The target is a bacterial winged helix-turn-helix transcriptional regulator.

Target sequence: MHELPTTPRPTTEMFAERARVIKALAHPSRLLIVDELSRGERCVCELTELVGHDISTVSKHLAVLKRVGIVADEKRGLQVYYRLKTPCVLNFFACIENVLRDR

Starting minibinder sequence: SMLDEFLRELAEIDPSDPARFKQRVARLLYKYLNKYQEAAAAEDDDVENPSELVKQLMRDFNEIMRIAMEIINQ

Backbone model:
């Protein structure tokens, strides 16, 4: 009974990738977008109105989230819709809320 | 510029059937949304403090959106 199989340790590059995903969430507007999308799909115009900036700013926020795989888009008729692709990110928000509750 | 490219492609769309015209404009807008997002996300900038290159892309895309939405909302 000398050694148990072990999971390989993540490399520095793997931690950098994890950080990029976490950084994609590290903005108030992007957190607001993800929270809204947790309630259903929204068109880009609805998300722009929610966030309150111009369309290019909100579209760049959406690109940051899309690039790491948190949201996906789809053209439907005359509009583009966004949806939450990885709803497990909401478990992370629940953890954050526990931290905030204890302040 | 990205705006000039959009305008050239917009001019090629037949406007004679309004419903079909709107559909084609929406498809073109989606193409340029994807171009903008790919170019703008490639910059390692803060969204609120963009580089001069990204600022130009943002101005172009805001105008593309304005023009396209005027047509789509007619």
């Amino acid at each position: 009974m000398h050694e148990l199989p072990t999971t390989p340790r993540p490399t520095t590059e793997m931690f950098a990738e994890r950080a990029r995903v976490i950084k994609a969430l590290a903005h108030p507007s992007r957190l607001l977008i993800v929270d809204e999308l947790s309630r259903g799909e929204r068109c880009v115009c609805e998300l722009t109105e929610l966030v309150g900036h111009d369309i290019s700013t909100v579209s760049k926020h959406l690109a940051v989230l899309k690039r790491v795989g948190i949201v996906a888009d789809e053209k439907r008729g005359l509009q583009v819709y966004y949806r939450l692709k990885t709803p497990c990110v909401l478990n992370f928000f629940a953890c954050i809320e526990n931290v905030l509750r204890d302040r | 510029s990205m705006l000039d490219e959009f305008l050239r492609e917009l001019a090629e769309i037949d406007p004679s059937d309004p419903a079909r015209f709107k559909q084609r404009v929406a498809r073109l807008l989606y193409k340029y949304l994807n171009k903008y997002q790919e170019a703008a996300a490639a910059e390692d900038d803060d969204v609120e403090n963009p580089s001069e290159l990204v600022k130009q892309l943002m101005r172009d895309f805001n105008e593309i959106m304005r023009i396209a939405m005027e047509i789509i909302n007619q």

The structures and binding outcomes here are all computed predictions, with no experimental measurements behind them.

The first step, A41L in the binder's second helix, strengthens the predicted association relative to the starting design. Alanine offers only a backbone hydrogen bond to target R67, whereas leucine lies against target K60, A63, V64 and R67. Nearby, binder D44 gains a backbone hydrogen bond and a salt bridge to target K60, and binder D45 pairs with target R67. Leucine probably fills a shallow nonpolar patch, and this variant becomes the working design.

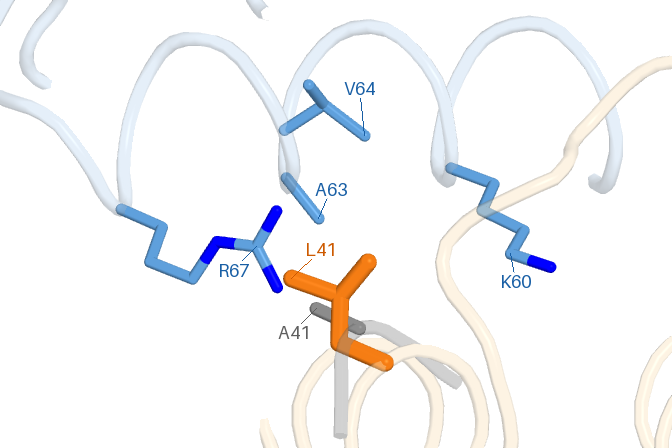
A41L beside target K60, A63, V64 and R67, with the old side chain gray, the new one orange and target residues blue. Only one of the repeated predictions is pictured each time, with dashes for its possible hydrogen bonds; only those that persist from model to model count as bonds in the text.

M58L in the binder's third helix produces much looser predicted binding than the working design. Methionine touches target S56 and T57, while leucine reaches only S56. The branched side chain may fit this space less well than a flexible, unbranched one, so M58 stays.

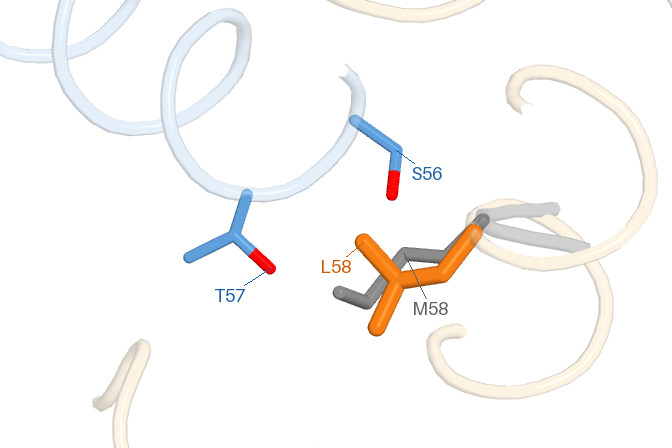
M58L with target S56 and T57.

With D44L, in the loop after the second helix, the binder is expected to bind less readily. Aspartate holds target K60 through its backbone and its charge, but leucine finds no lasting contact with the target. The mutation is dropped.

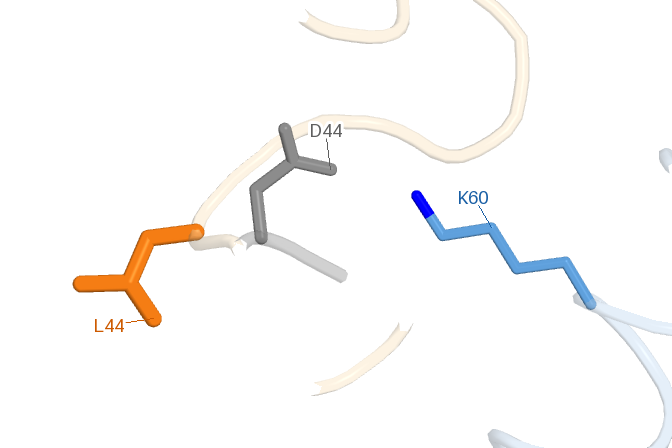
D44L with target K60.

Relative to the working design, Q37M in the second helix greatly weakens the modelled association. Glutamine hydrogen-bonds to target K66, Y82 and the backbone of S59, and also touches A63. Methionine rests against target L62 and A63 but makes none of those bonds. Nonpolar contact seems a poor substitute for this polar network, and Q37 is retained.

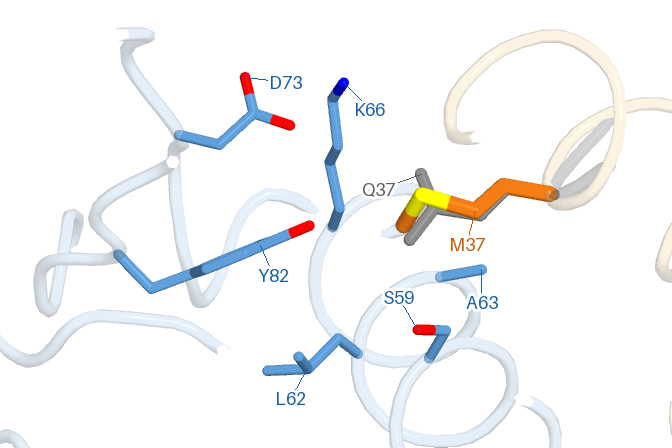
Q37M among target S59, L62, A63, K66, D73 and Y82.

N62R in the third helix gives predicted binding about equivalent to that of the working design. Asparagine hydrogen-bonds to target D54 and to both the side chain and backbone of S56. Arginine forms a salt bridge with D54 and keeps a hydrogen bond to S56, apparently an even trade. The working design keeps N62.

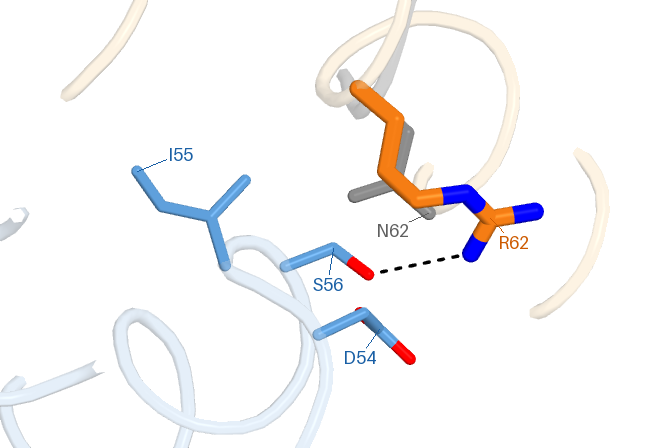
N62R with target D54, I55 and S56.

Given L41W, the binder is predicted to bind far less readily. Leucine spans target K60, A63, V64 and R67, whereas tryptophan meets only R67, and the salt bridges from binder D44 and D45 disappear. The ring is probably too large to settle into the patch, so leucine stays.

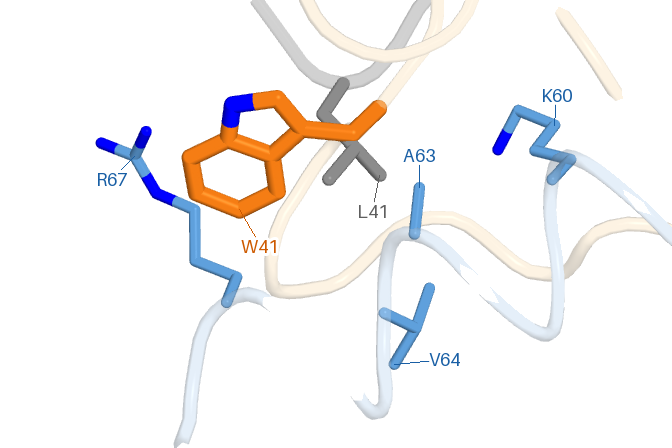
L41W with target K60, A63, V64 and R67.

D44Y weakens the computed association relative to the working design. Tyrosine leans on target R67 but gives up the backbone hydrogen bond and salt bridge to target K60, and binder D45 loses its own pairing with R67. As with leucine here, a bulky side chain appears to disturb the loop, and it is not kept.

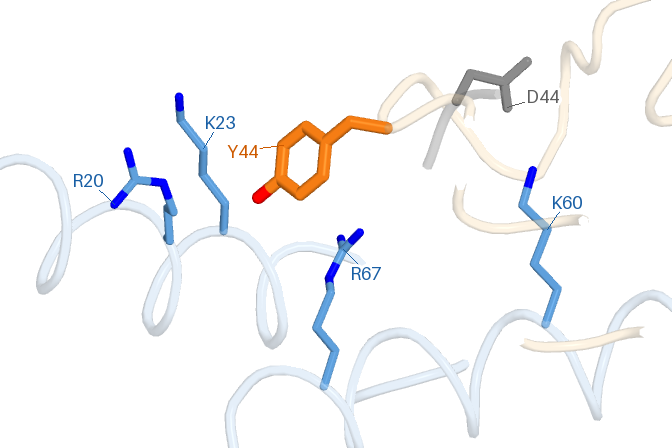
D44Y with target R20, K23, K60 and R67.

M65Y in the third helix produces tighter predicted binding than the working design. Both side chains sit against target I55, but with tyrosine present, binder F61 reaches I55 as well. The aromatic rings may together cover this hydrophobic residue more fully. M65Y joins A41L in the working design.

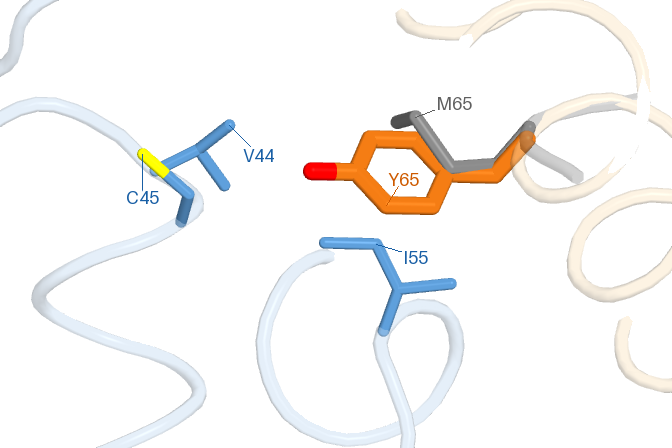
M65Y with target V44, C45 and I55.

After D44G, the binder is expected to bind more readily. Glycine loses the salt bridge to target K60 but keeps the backbone hydrogen bond, and the backbones of binder A40 and D46 now bond to K60 too. Glycine's flexibility probably lets the loop close around the lysine, outweighing the lost contacts of binder L41 with target K60 and binder M58 with target T57. D44G is carried forward.

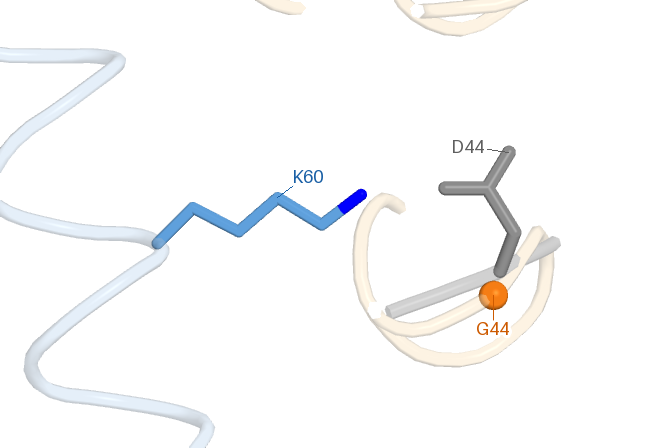
D44G with target K60.

Relative to the updated working design, Y65V weakens the predicted association. Valine still touches target I55, but binder F61 no longer does, and binder K22 loses contact with target L78. A short side chain likely covers I55 less well, and tyrosine remains.

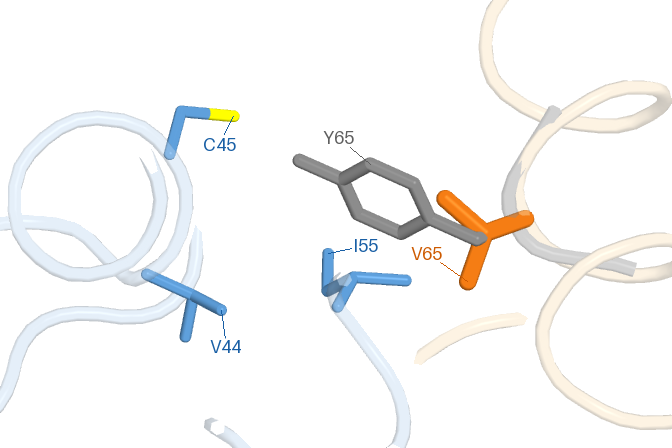
Y65V with target V44, C45 and I55.

L41E produces much looser modelled binding than the working design. Glutamate makes a salt bridge with target R67 but abandons leucine's contacts with target A63 and V64, and the backbones of binder A40 and D46 release target K60. Complementary charge does not seem to replace the nonpolar fit, so the mutation is set aside.

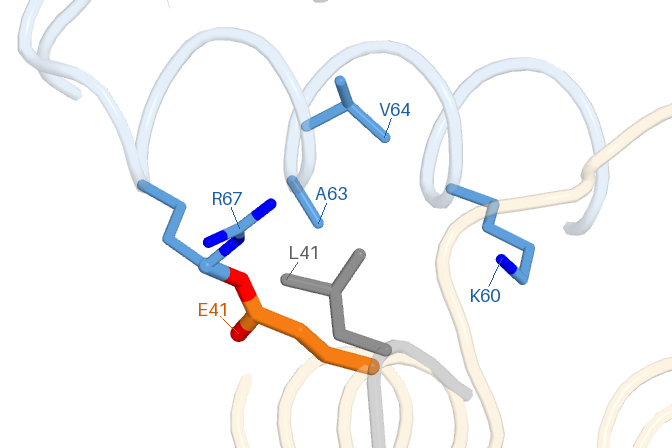
L41E with target K60, A63, V64 and R67.

With Y36T in the second helix, the binder is predicted to bind far less readily. Tyrosine lies across target S56 and S59 and hydrogen-bonds to the S56 backbone. Threonine, presumably too short to cross the gap, has no stable contact, and the bonds from binder N34 to target K66 and binder A40 to target K60 also go. Y36 stays.

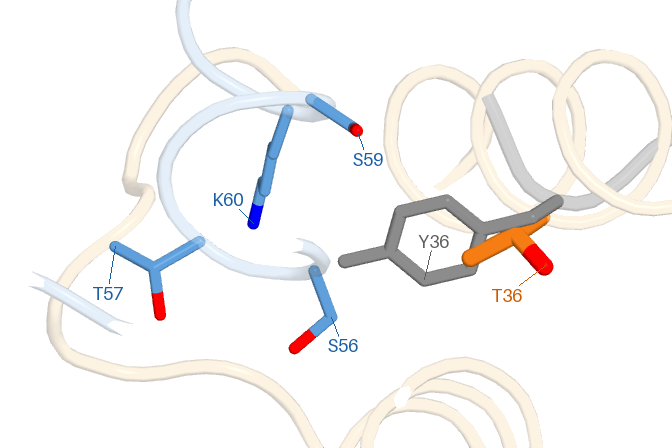
Y36T with target S56, T57, S59 and K60.

The loop mutation E48L weakens the computed association compared with the working design. Glutamate hydrogen-bonds to target H27, while leucine has no consistent partner. The backbone bonds from binder A40 and D46 to target K60 are lost too, suggesting that E48 helps hold the loop in place. Glutamate is retained.

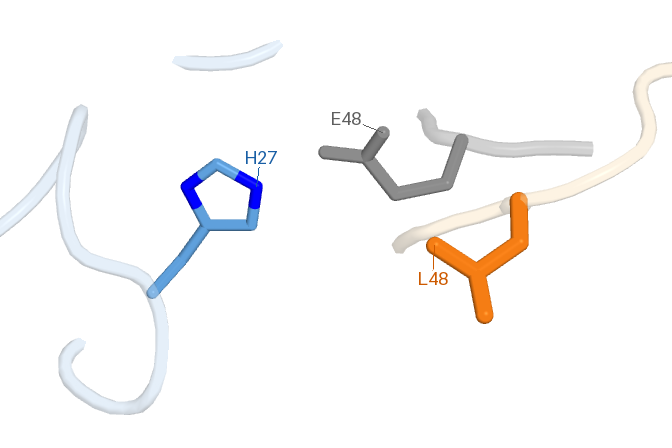
E48L with target H27.

N62L gives much looser predicted binding than the working design. Leucine's side chain cannot make asparagine's hydrogen bonds to target D54 and S56, which is a plausible cause. The variant cannot be placed reliably on the target, however, so its contacts are unknown. It is not kept.

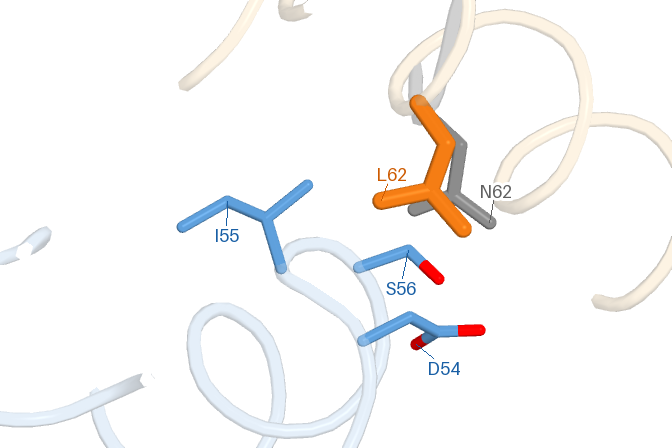
N62L, laid onto the earlier design's pose, with target D54, I55 and S56.

Carrying R27A in the second helix, the binder is expected to bind about as before. Arginine and alanine each only graze target K75. Binder Y30 stops resting against target D73, as it does in several weaker variants, so that loss alone seems to cost little. The working design keeps R27.

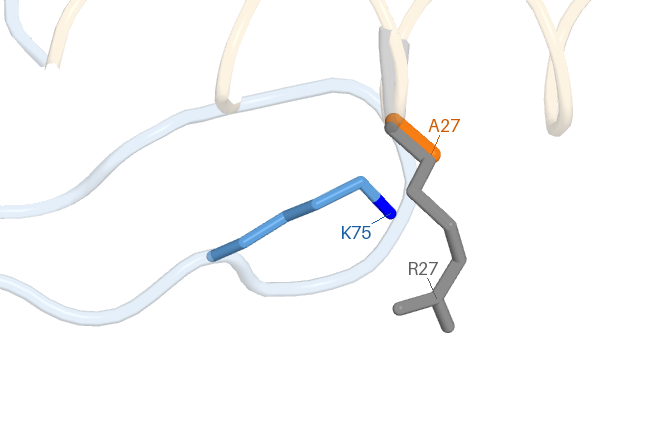
R27A with target K75.

Y65M, a return to the starting residue, weakens the predicted association relative to the working design. Methionine touches target I55 as tyrosine does, binder M58 regains target T57, and binder Y30 no longer leans on target D73. These shifts do not readily explain the result, but it agrees with the earlier M65Y step, and tyrosine stays.

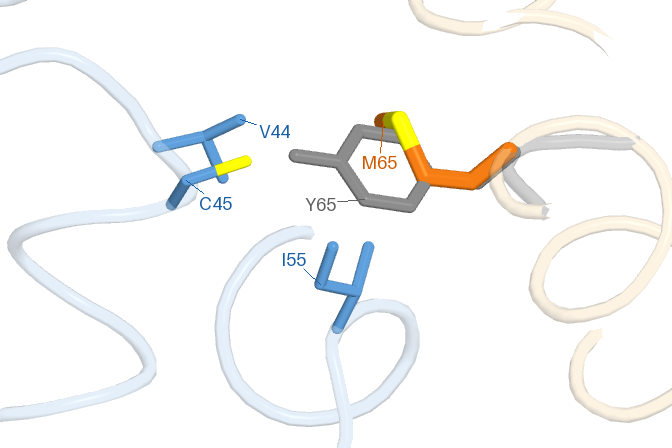
Y65M with target V44, C45 and I55.

N62H produces looser computed binding than the working design. Histidine lies against target D54 and I55 and bonds to S56 through its own backbone, but asparagine's side-chain hydrogen bonds are gone, and binder F61 loses target I55. Arginine kept polar links to both D54 and S56, which may be why it is tolerated better. N62 remains.

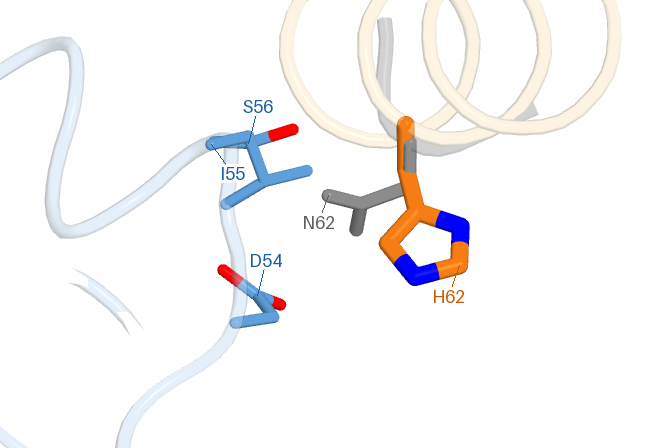
N62H with target D54, I55 and S56.

The best design of the series carries A41L, D44G and M65Y. Its predicted binding is far better than that of the starting design, and its interface is modelled with confidence.

Final sequence: SMLDEFLRELAEIDPSDPARFKQRVARLLYKYLNKYQEAALAEGDDVENPSELVKQLMRDFNEIYRIAMEIINQ

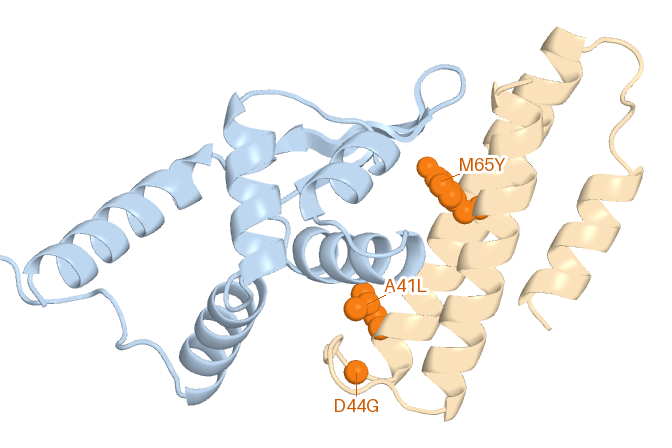
The whole final complex, with the target pale blue, the binder pale orange and the side chains that differ from the start as orange spheres.

On the binder's second helix, the predictions favor tyrosine at 36 to reach target S56 and S59, glutamine at 37 to hydrogen-bond with target S59, K66 and Y82, and a medium-sized nonpolar side chain, leucine, at 41 to cover target A63 and V64. In the loop, they favor glycine at 44, with the surrounding backbone bonded to target K60, and glutamate at 48 for target H27. On the third helix, they favor methionine at 58 against target S56, tyrosine at 65 over target I55, and a side chain at 62 that bonds to both target D54 and S56, as asparagine and arginine do. Binder Y30 and L33 also meet the target's strands around V80, but no step tests them.

The largest predicted losses come from putting nonpolar residues at binder positions 37 or 62, shortening 36 to threonine, swapping 58 for leucine, or placing tryptophan or glutamate at 41. The predictions also argue against bulky residues at 44, leucine at 48, histidine at 62 and smaller, nonaromatic side chains at 65.